Reading mutations in a nanobody against a bacterial RNase H domain protein

The target is a bacterial protein containing an RNase H type-1 domain. Its site combines strand and helix surfaces, with acidic side chains around a hydrophobic patch. All structures and binding outcomes here are computed, not measured.

Target sequence: MKTVNIYIETTIKSPIVKDGKYASALVFTRSNGEEAYRVMSGEECESTYNRLTLIAIIKSLQKLKEQCHVVIHTDNAYIKNISEQGAPEKWRRSEWKKATGAEVQNKELWKMYLEEAEKHETEFRFCASNDYQGLLREELT

Starting nanobody sequence: QLQLVESGGGLVQAGGSMRLSCAASRNIRKYLLGWHRQAPGKQRELVAKILVKRTYYADSVKGRFTISRDNTKNTVYLQMNSLKVEDTAVYYCAALRVRTLQEYWGQGTQVTVSS

Backbone model:
Amino acid sequence: MKTVNIYIETTIKSPIVKDGKYASALVFTRSNGEEAYRVMSGEECESTYNRLTLIAIIKSLQKLKEQCHVVIHTDNAYIKNISEQGAPEKWRRSEWKKATGAEVQNKELWKMYLEEAEKHETEFRFCASNDYQGLLREELT
Amino acid sequence: QLQLVESGGGLVQAGGSMRLSCAASRNIRKYLLGWHRQAPGKQRELVAKILVKRTYYADSVKGRFTISRDNTKNTVYLQMNSLKVEDTAVYYCAALRVRTLQEYWGQGTQVTVSS
Repeated sequence: MKTVNIYIETTIKSPIVKDGKYASALVFTRSNGEEAYRVMSGEECESTYNRLTLIAIIKSLQKLKEQCHVVIHTDNAYIKNISEQGAPEKWRRSEWKKATGAEVQNKELWKMYLEEAEKHETEFRFCASNDYQGLLREELT
Repeated sequence: QLQLVESGGGLVQAGGSMRLSCAASRNIRKYLLGWHRQAPGKQRELVAKILVKRTYYADSVKGRFTISRDNTKNTVYLQMNSLKVEDTAVYYCAALRVRTLQEYWGQGTQVTVSS
């Protein structure tokens, strides 16, 4: 099973709502030590840091043609922590309602995330910086 | 639309050194940059490539050649040390737009290593 490292960058990094962009780099190492790359980007009007992060993850996972061990590198601690705690799976079991009866924020994206992520062995790593940050920031400009 | 122009090739004695330059017509920050070579009667082969700070070298040149880039000058370099007759080839600068996979190639520069 191939290991794919996904590195994510977004134009929004604070709790604001505005038009935003995301970029991701998908990286894996061939058997001869040569790295292979795919880069993607996109945007969403009136978006948020959390929405852009989720969209980048979903779109990146959708590019994979086979089951992989996927390591998602993000500076978004909320998305990492919520995913690792199993909250999306719990929300799915409770029909996407909070204990108060309110709908889960961004539930449509979390549904898509589960659908894609469950095709793979997925894990997260927090990463404030990485070797692809400069390339990805250029994609956002 | 990206244009690549190689320079620095020529004749050099075995054991010598040479530096190739490749000037790009626009910003190279979004590109996987590389050097390929083609010896007479052989297929073009990858020599070295660089994305941001990540490098890769063919086994035949590892330890002797160094690829580097200067984003402020839109230039990529190949420093070739300890040259061998086997390194004789036309050397091509190449760029790959990593998001779209569009390839761009230079016209090539001849490197000839004499014994």

Numbering runs sequentially along each chain and follows no antibody scheme. Each variant mutates the reference, the best binder so far, and is compared with it.

R29I replaces the binder's CDR1 residue Arg29, which rests against target Glu138. The substitution enhances predicted affinity and enters the reference. Ile29 touches the same glutamate, so the contacts do not explain the gain, though the arginine had no salt bridge to lose.

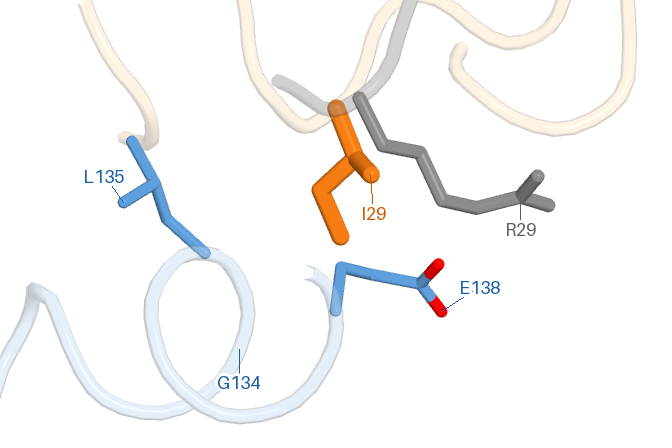
R29I beside target Leu135 and Glu138, with the old side chain gray, the new one orange and target residues blue. Throughout, dashed lines are the polar contacts of just the one model drawn; only those that persist from model to model count as bonds in the text.

I29V+K30E+R54S changes Ile29, against target Glu138; Lys30, against target Glu138 and Glu139; and Arg54, which forms salt bridges with target Glu35 and Asp131 and touches Tyr132. Were the binder to take these on, the predicted result would be a large loss of binding. No reliable pose emerges. Charge repulsion at Glu30 and lost salt bridges are plausible causes, but cannot be separated.

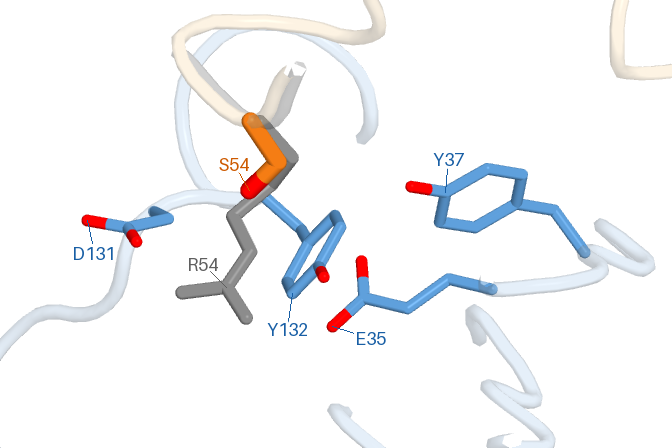
R54S, overlaid on the earlier design's pose, near target Glu35, Asp131 and Tyr132.

L51D+R54K+R99W alters Arg54 along with Leu51, which lies on target Tyr37, Tyr132 and Leu135, and Arg99, which touches target Val39 and pairs with Glu139. The variant is modelled as a severely compromised binder, and its placement is uncertain. Burying aspartate in a hydrophobic patch is probably costly, although either other mutation could contribute.

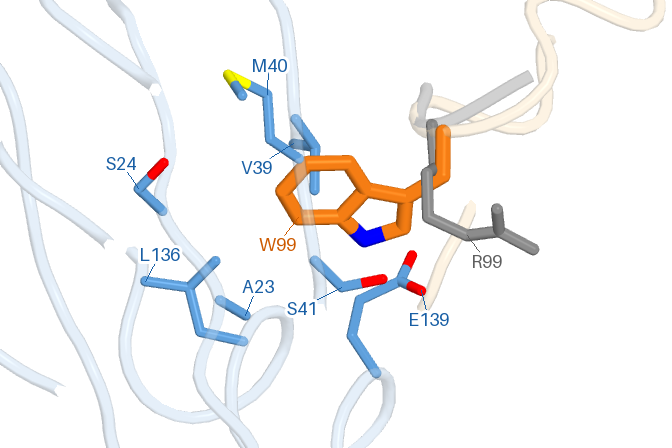
R99W, overlaid on the earlier design's pose, near target Val39, Ser41 and Glu139.

Y56K exchanges a CDR2 ring that leans on target Glu34 for a positive side chain. Predicted affinity drops sharply. Lys56 only grazes Glu34, and binder Lys49 loses its packing there and its hydrogen bond to the target backbone. A flat ring apparently supports this edge better than a flexible, complementary charge.

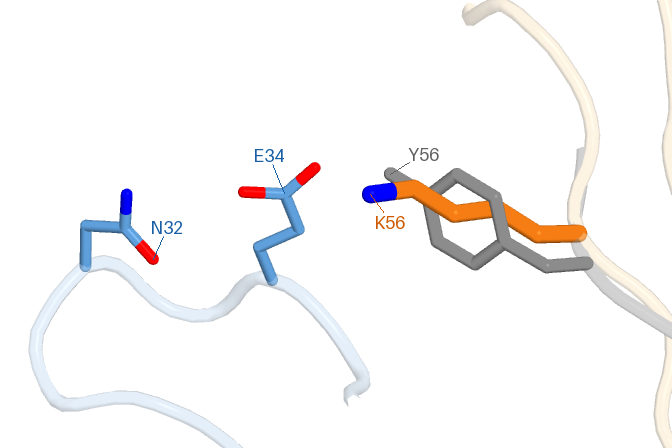
Y56K beside target Asn32 and Glu34.

Y56F removes just the hydroxyl from that same ring beside target Glu34. The substitution raises predicted affinity and joins R29I in the reference. Phe56 contacts target Gly33 as well as Glu34. A less polar ring may settle more easily against the backbone that glycine leaves exposed.

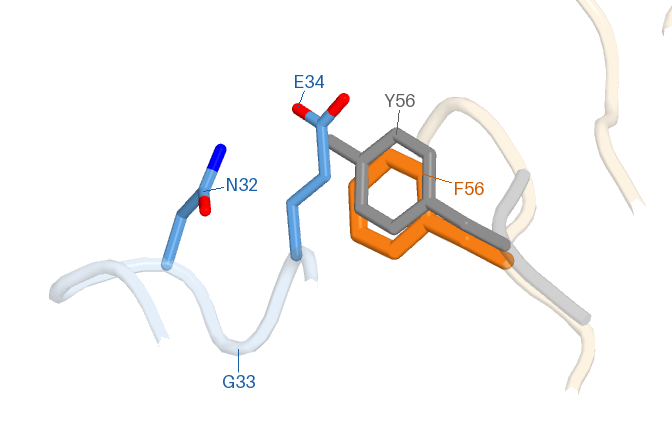
Y56F beside target Asn32, Gly33 and Glu34.

K49V replaces Lys49, which forms a salt bridge with target Glu34 and a hydrogen bond to the Glu35 backbone, but sits near the like charge of target Arg30. Adopting it would be expected to weaken binding greatly. Val49 makes no lasting contact with the target, suggesting that lysine's reach and polar bonds outweigh any repulsion.

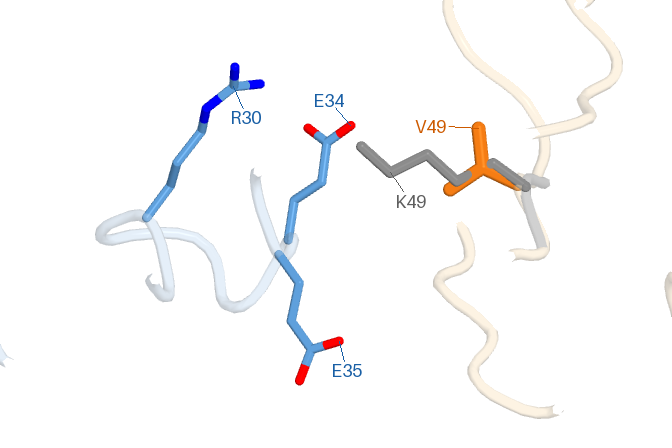
K49V beside target Arg30, Glu34 and Glu35.

K30R keeps the charge of binder Lys30, which lies along target Glu138 and Glu139. The variant behaves as a weaker binder in the prediction. The arginine adds a salt bridge to Glu138 and a hydrogen bond to its backbone, while binder Val52 loses touch with target Tyr132. Better local bonding may come at the expense of fit elsewhere.

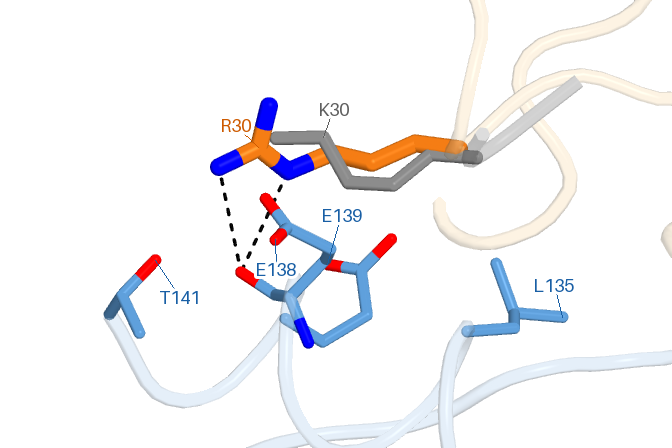
K30R beside target Leu135, Glu138 and Glu139.

L32F+R54F+F56Y changes Leu32, on target Tyr37; Arg54, paired with target Glu35 and Asp131; and Phe56, on target Gly33 and Glu34. Computed affinity falls steeply, with no dependable pose to inspect. Losing arginine's charge is a reasonable suspect, but the combination does not isolate it.

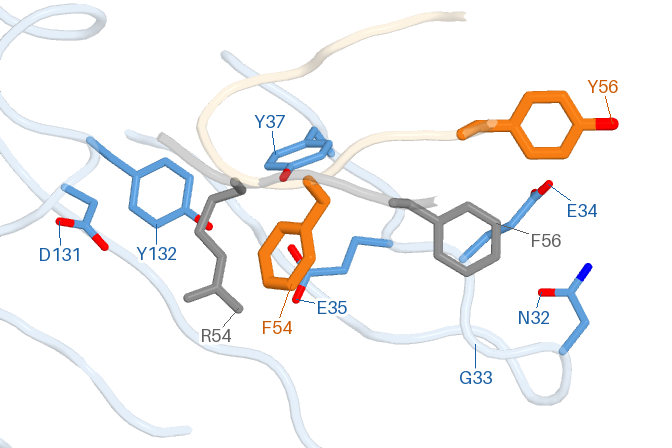
R54F and F56Y near target Gly33, Glu34, Glu35, Asp131 and Tyr132.

R54N changes only the arginine that links target Glu35 and Asp131 and rests on Tyr132. The substitution greatly reduces predicted affinity. Asn54 hydrogen bonds to Glu35 and Tyr132, and binder Lys53 takes over the salt bridge to Asp131, but binder Lys49, Leu51 and Val98 each give up a contact. A short, neutral side chain seems unable to hold the surrounding interface in place.

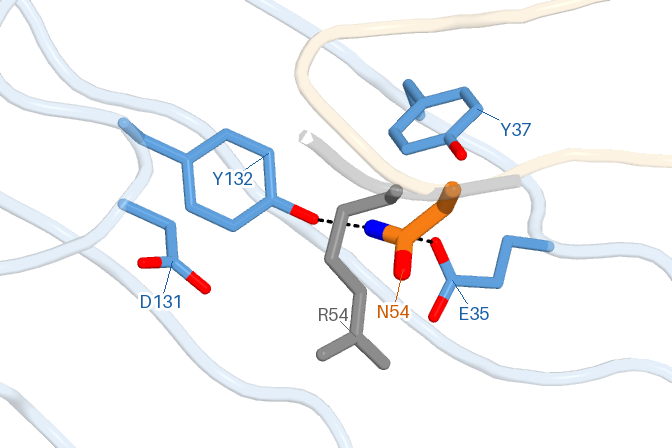
R54N beside target Glu35, Asp131 and Tyr132.

V98Y enlarges a CDR3 residue nestled against target Val39 and Leu135. Were the binder to carry it, the expected result would be a major loss of binding. The complex cannot be modelled with confidence, possibly because the ring is too bulky for the space valine occupies.

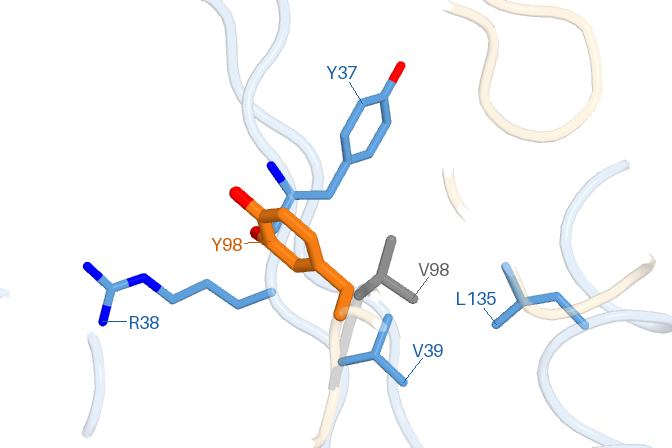
V98Y beside target Tyr37, Val39 and Leu135.

F56Y+V98P+R99S alters Phe56, on target Gly33 and Glu34; Val98, on target Val39 and Leu135; and Arg99, paired with target Glu139. The variant is predicted to be a poorer binder. Pro98 lies along target Tyr37, Arg38 and Val39 and makes backbone hydrogen bonds, while Ser99 hydrogen bonds to Glu139 in place of the salt bridge. The lost charge and restored hydroxyl may outweigh whatever proline offers.

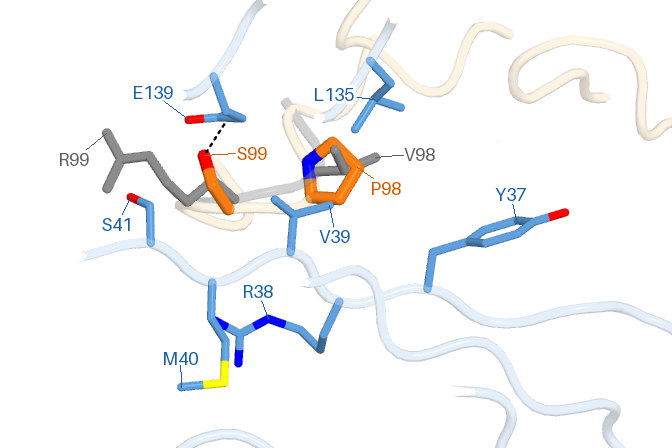
V98P and R99S near target Tyr37, Arg38, Val39 and Glu139.

V52L+R99S+L101G changes Arg99 again, together with Val52, which touches target Asp131, Tyr132 and Leu135, and Leu101, which touches target Arg38. Predicted affinity goes down. Leu52 keeps Tyr132 and Leu135, Ser99 keeps only Val39, and Gly101 has no stable partner. Thinner CDR3 contact is a likely cause, though no single mutation can be blamed.

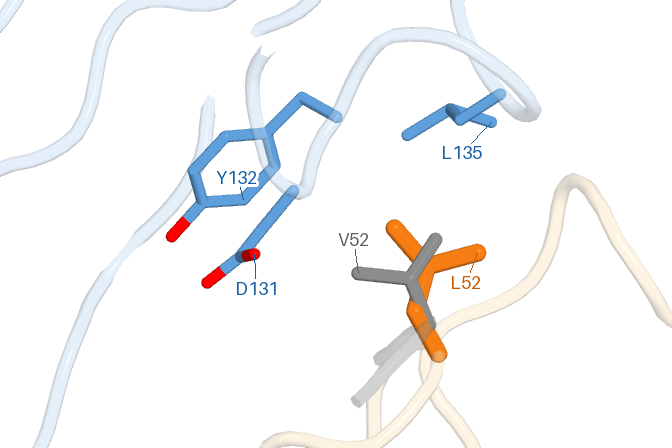
V52L beside target Asp131, Tyr132 and Leu135.

R54W puts a large ring where arginine pairs with target Glu35 and Asp131. The substitution lowers predicted affinity severely. Trp54 lies against target Glu34 and Glu35 without salt bridges, and binder Leu51 parts from target Tyr132 and Leu135. Together with R54N, this suggests that neither bulk nor polarity replaces a long, positive side chain.

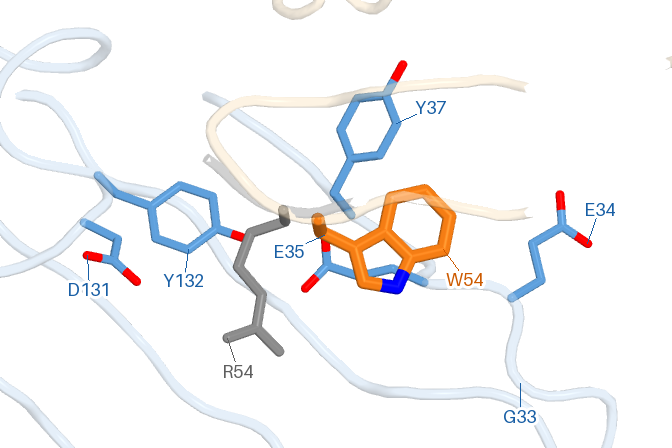
R54W beside target Glu34, Glu35, Asp131 and Tyr132.

L33M+V52A+V98P changes Leu33, which has no persistent target contact; Val52, on target Asp131, Tyr132 and Leu135; and Val98, on target Val39 and Leu135. Taking these on is predicted to improve binding, and all three enter the reference. Met33 stays off the target, Ala52 merely brushes Asp131, and binder Arg54 loses its salt bridge to Asp131. Pro98 fits along target Tyr37, Arg38 and Val39, with a hydrogen bond between its backbone and that of Val39. Proline may stiffen CDR3 in a shape that suits the strand, but it also appeared in a poorer combination, so credit belongs to the set.

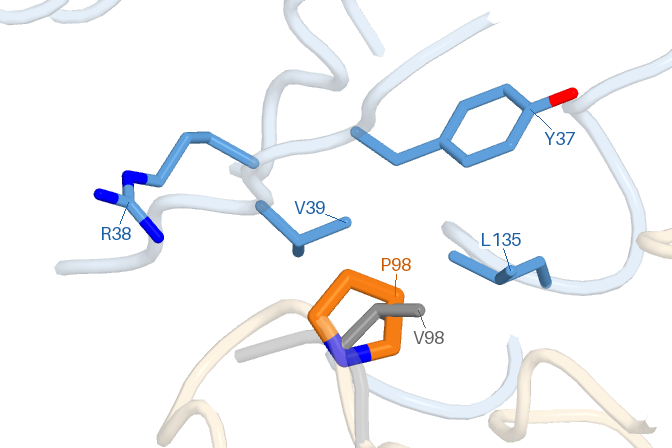
V98P beside target Tyr37, Arg38, Val39 and Leu135.

R97D reverses the charge of a CDR3 arginine that forms a salt bridge with target Glu139. The variant is computed to be a far weaker binder and has no trustworthy pose. An attraction has probably become a repulsion.

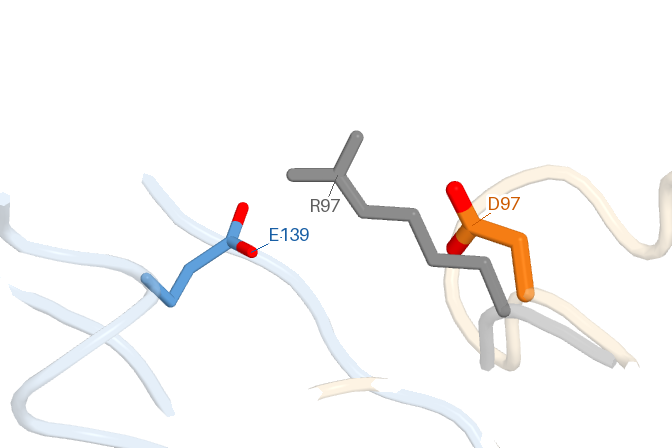
R97D beside target Glu139.

F56Y, on its own, returns the hydroxyl to the ring lying on target Gly33 and Glu34. Predicted affinity declines. Tyr56 retains only Glu34, and binder Arg99 loses its packing against target Glu139. This agrees with the earlier preference for phenylalanine, although tyrosine reaches Gly33 in some other designs, so that contact is at most a partial explanation.

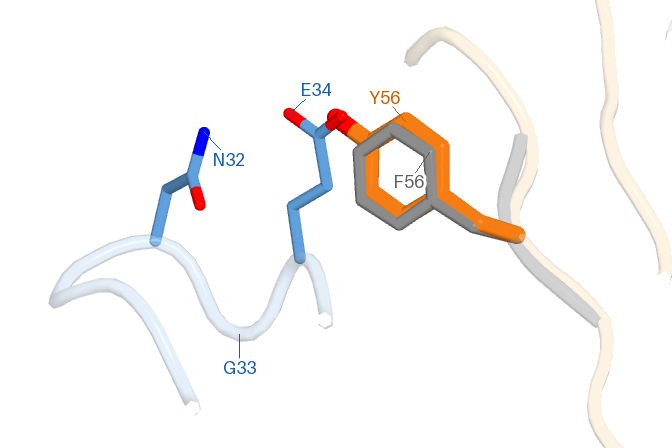
F56Y beside target Asn32, Gly33 and Glu34.

The best design overall carries R29I+L33M+V52A+Y56F+V98P. Its predicted binding ranks far above that of the start, and its interface is modelled with confidence.

Final nanobody sequence: QLQLVESGGGLVQAGGSMRLSCAASRNIIKYLMGWHRQAPGKQRELVAKILAKRTFYADSVKGRFTISRDNTKNTVYLQMNSLKVEDTAVYYCAALRPRTLQEYWGQGTQVTVSS

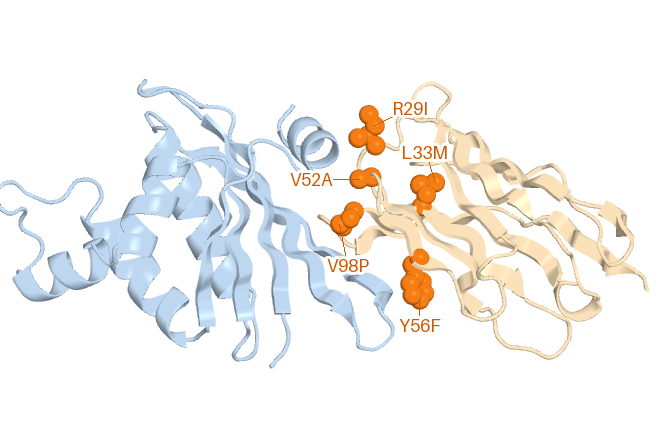
The whole final complex, with the target pale blue, the binder pale orange and side chains that differ from the start as orange spheres.

Against this target, the predictions favor long, positive binder side chains facing the acidic residues: Lys49 at target Glu34, Arg54 at target Glu35, and Arg97 and Arg99 at target Glu139. Single mutations support the first three, whereas Arg99 changes only in combinations. Charge is not a universal remedy, since near target Glu138 isoleucine is preferred to arginine at binder position 29, and lysine to arginine at position 30.

Alongside those charges, the predictions favor nonpolar side chains that fit closely: Leu51 on the target's Tyr37, Tyr132 and Leu135 patch, Phe56 over target Gly33 and Glu34, and a compact residue such as proline or valine at position 98, against the strand. They disfavor valine at binder position 49, a neutral residue at 54, lysine or tyrosine at 56, an acid at 97 and a bulky ring at 98. Acids at binder positions 30 and 51 also look risky, though that evidence comes only from combined mutations.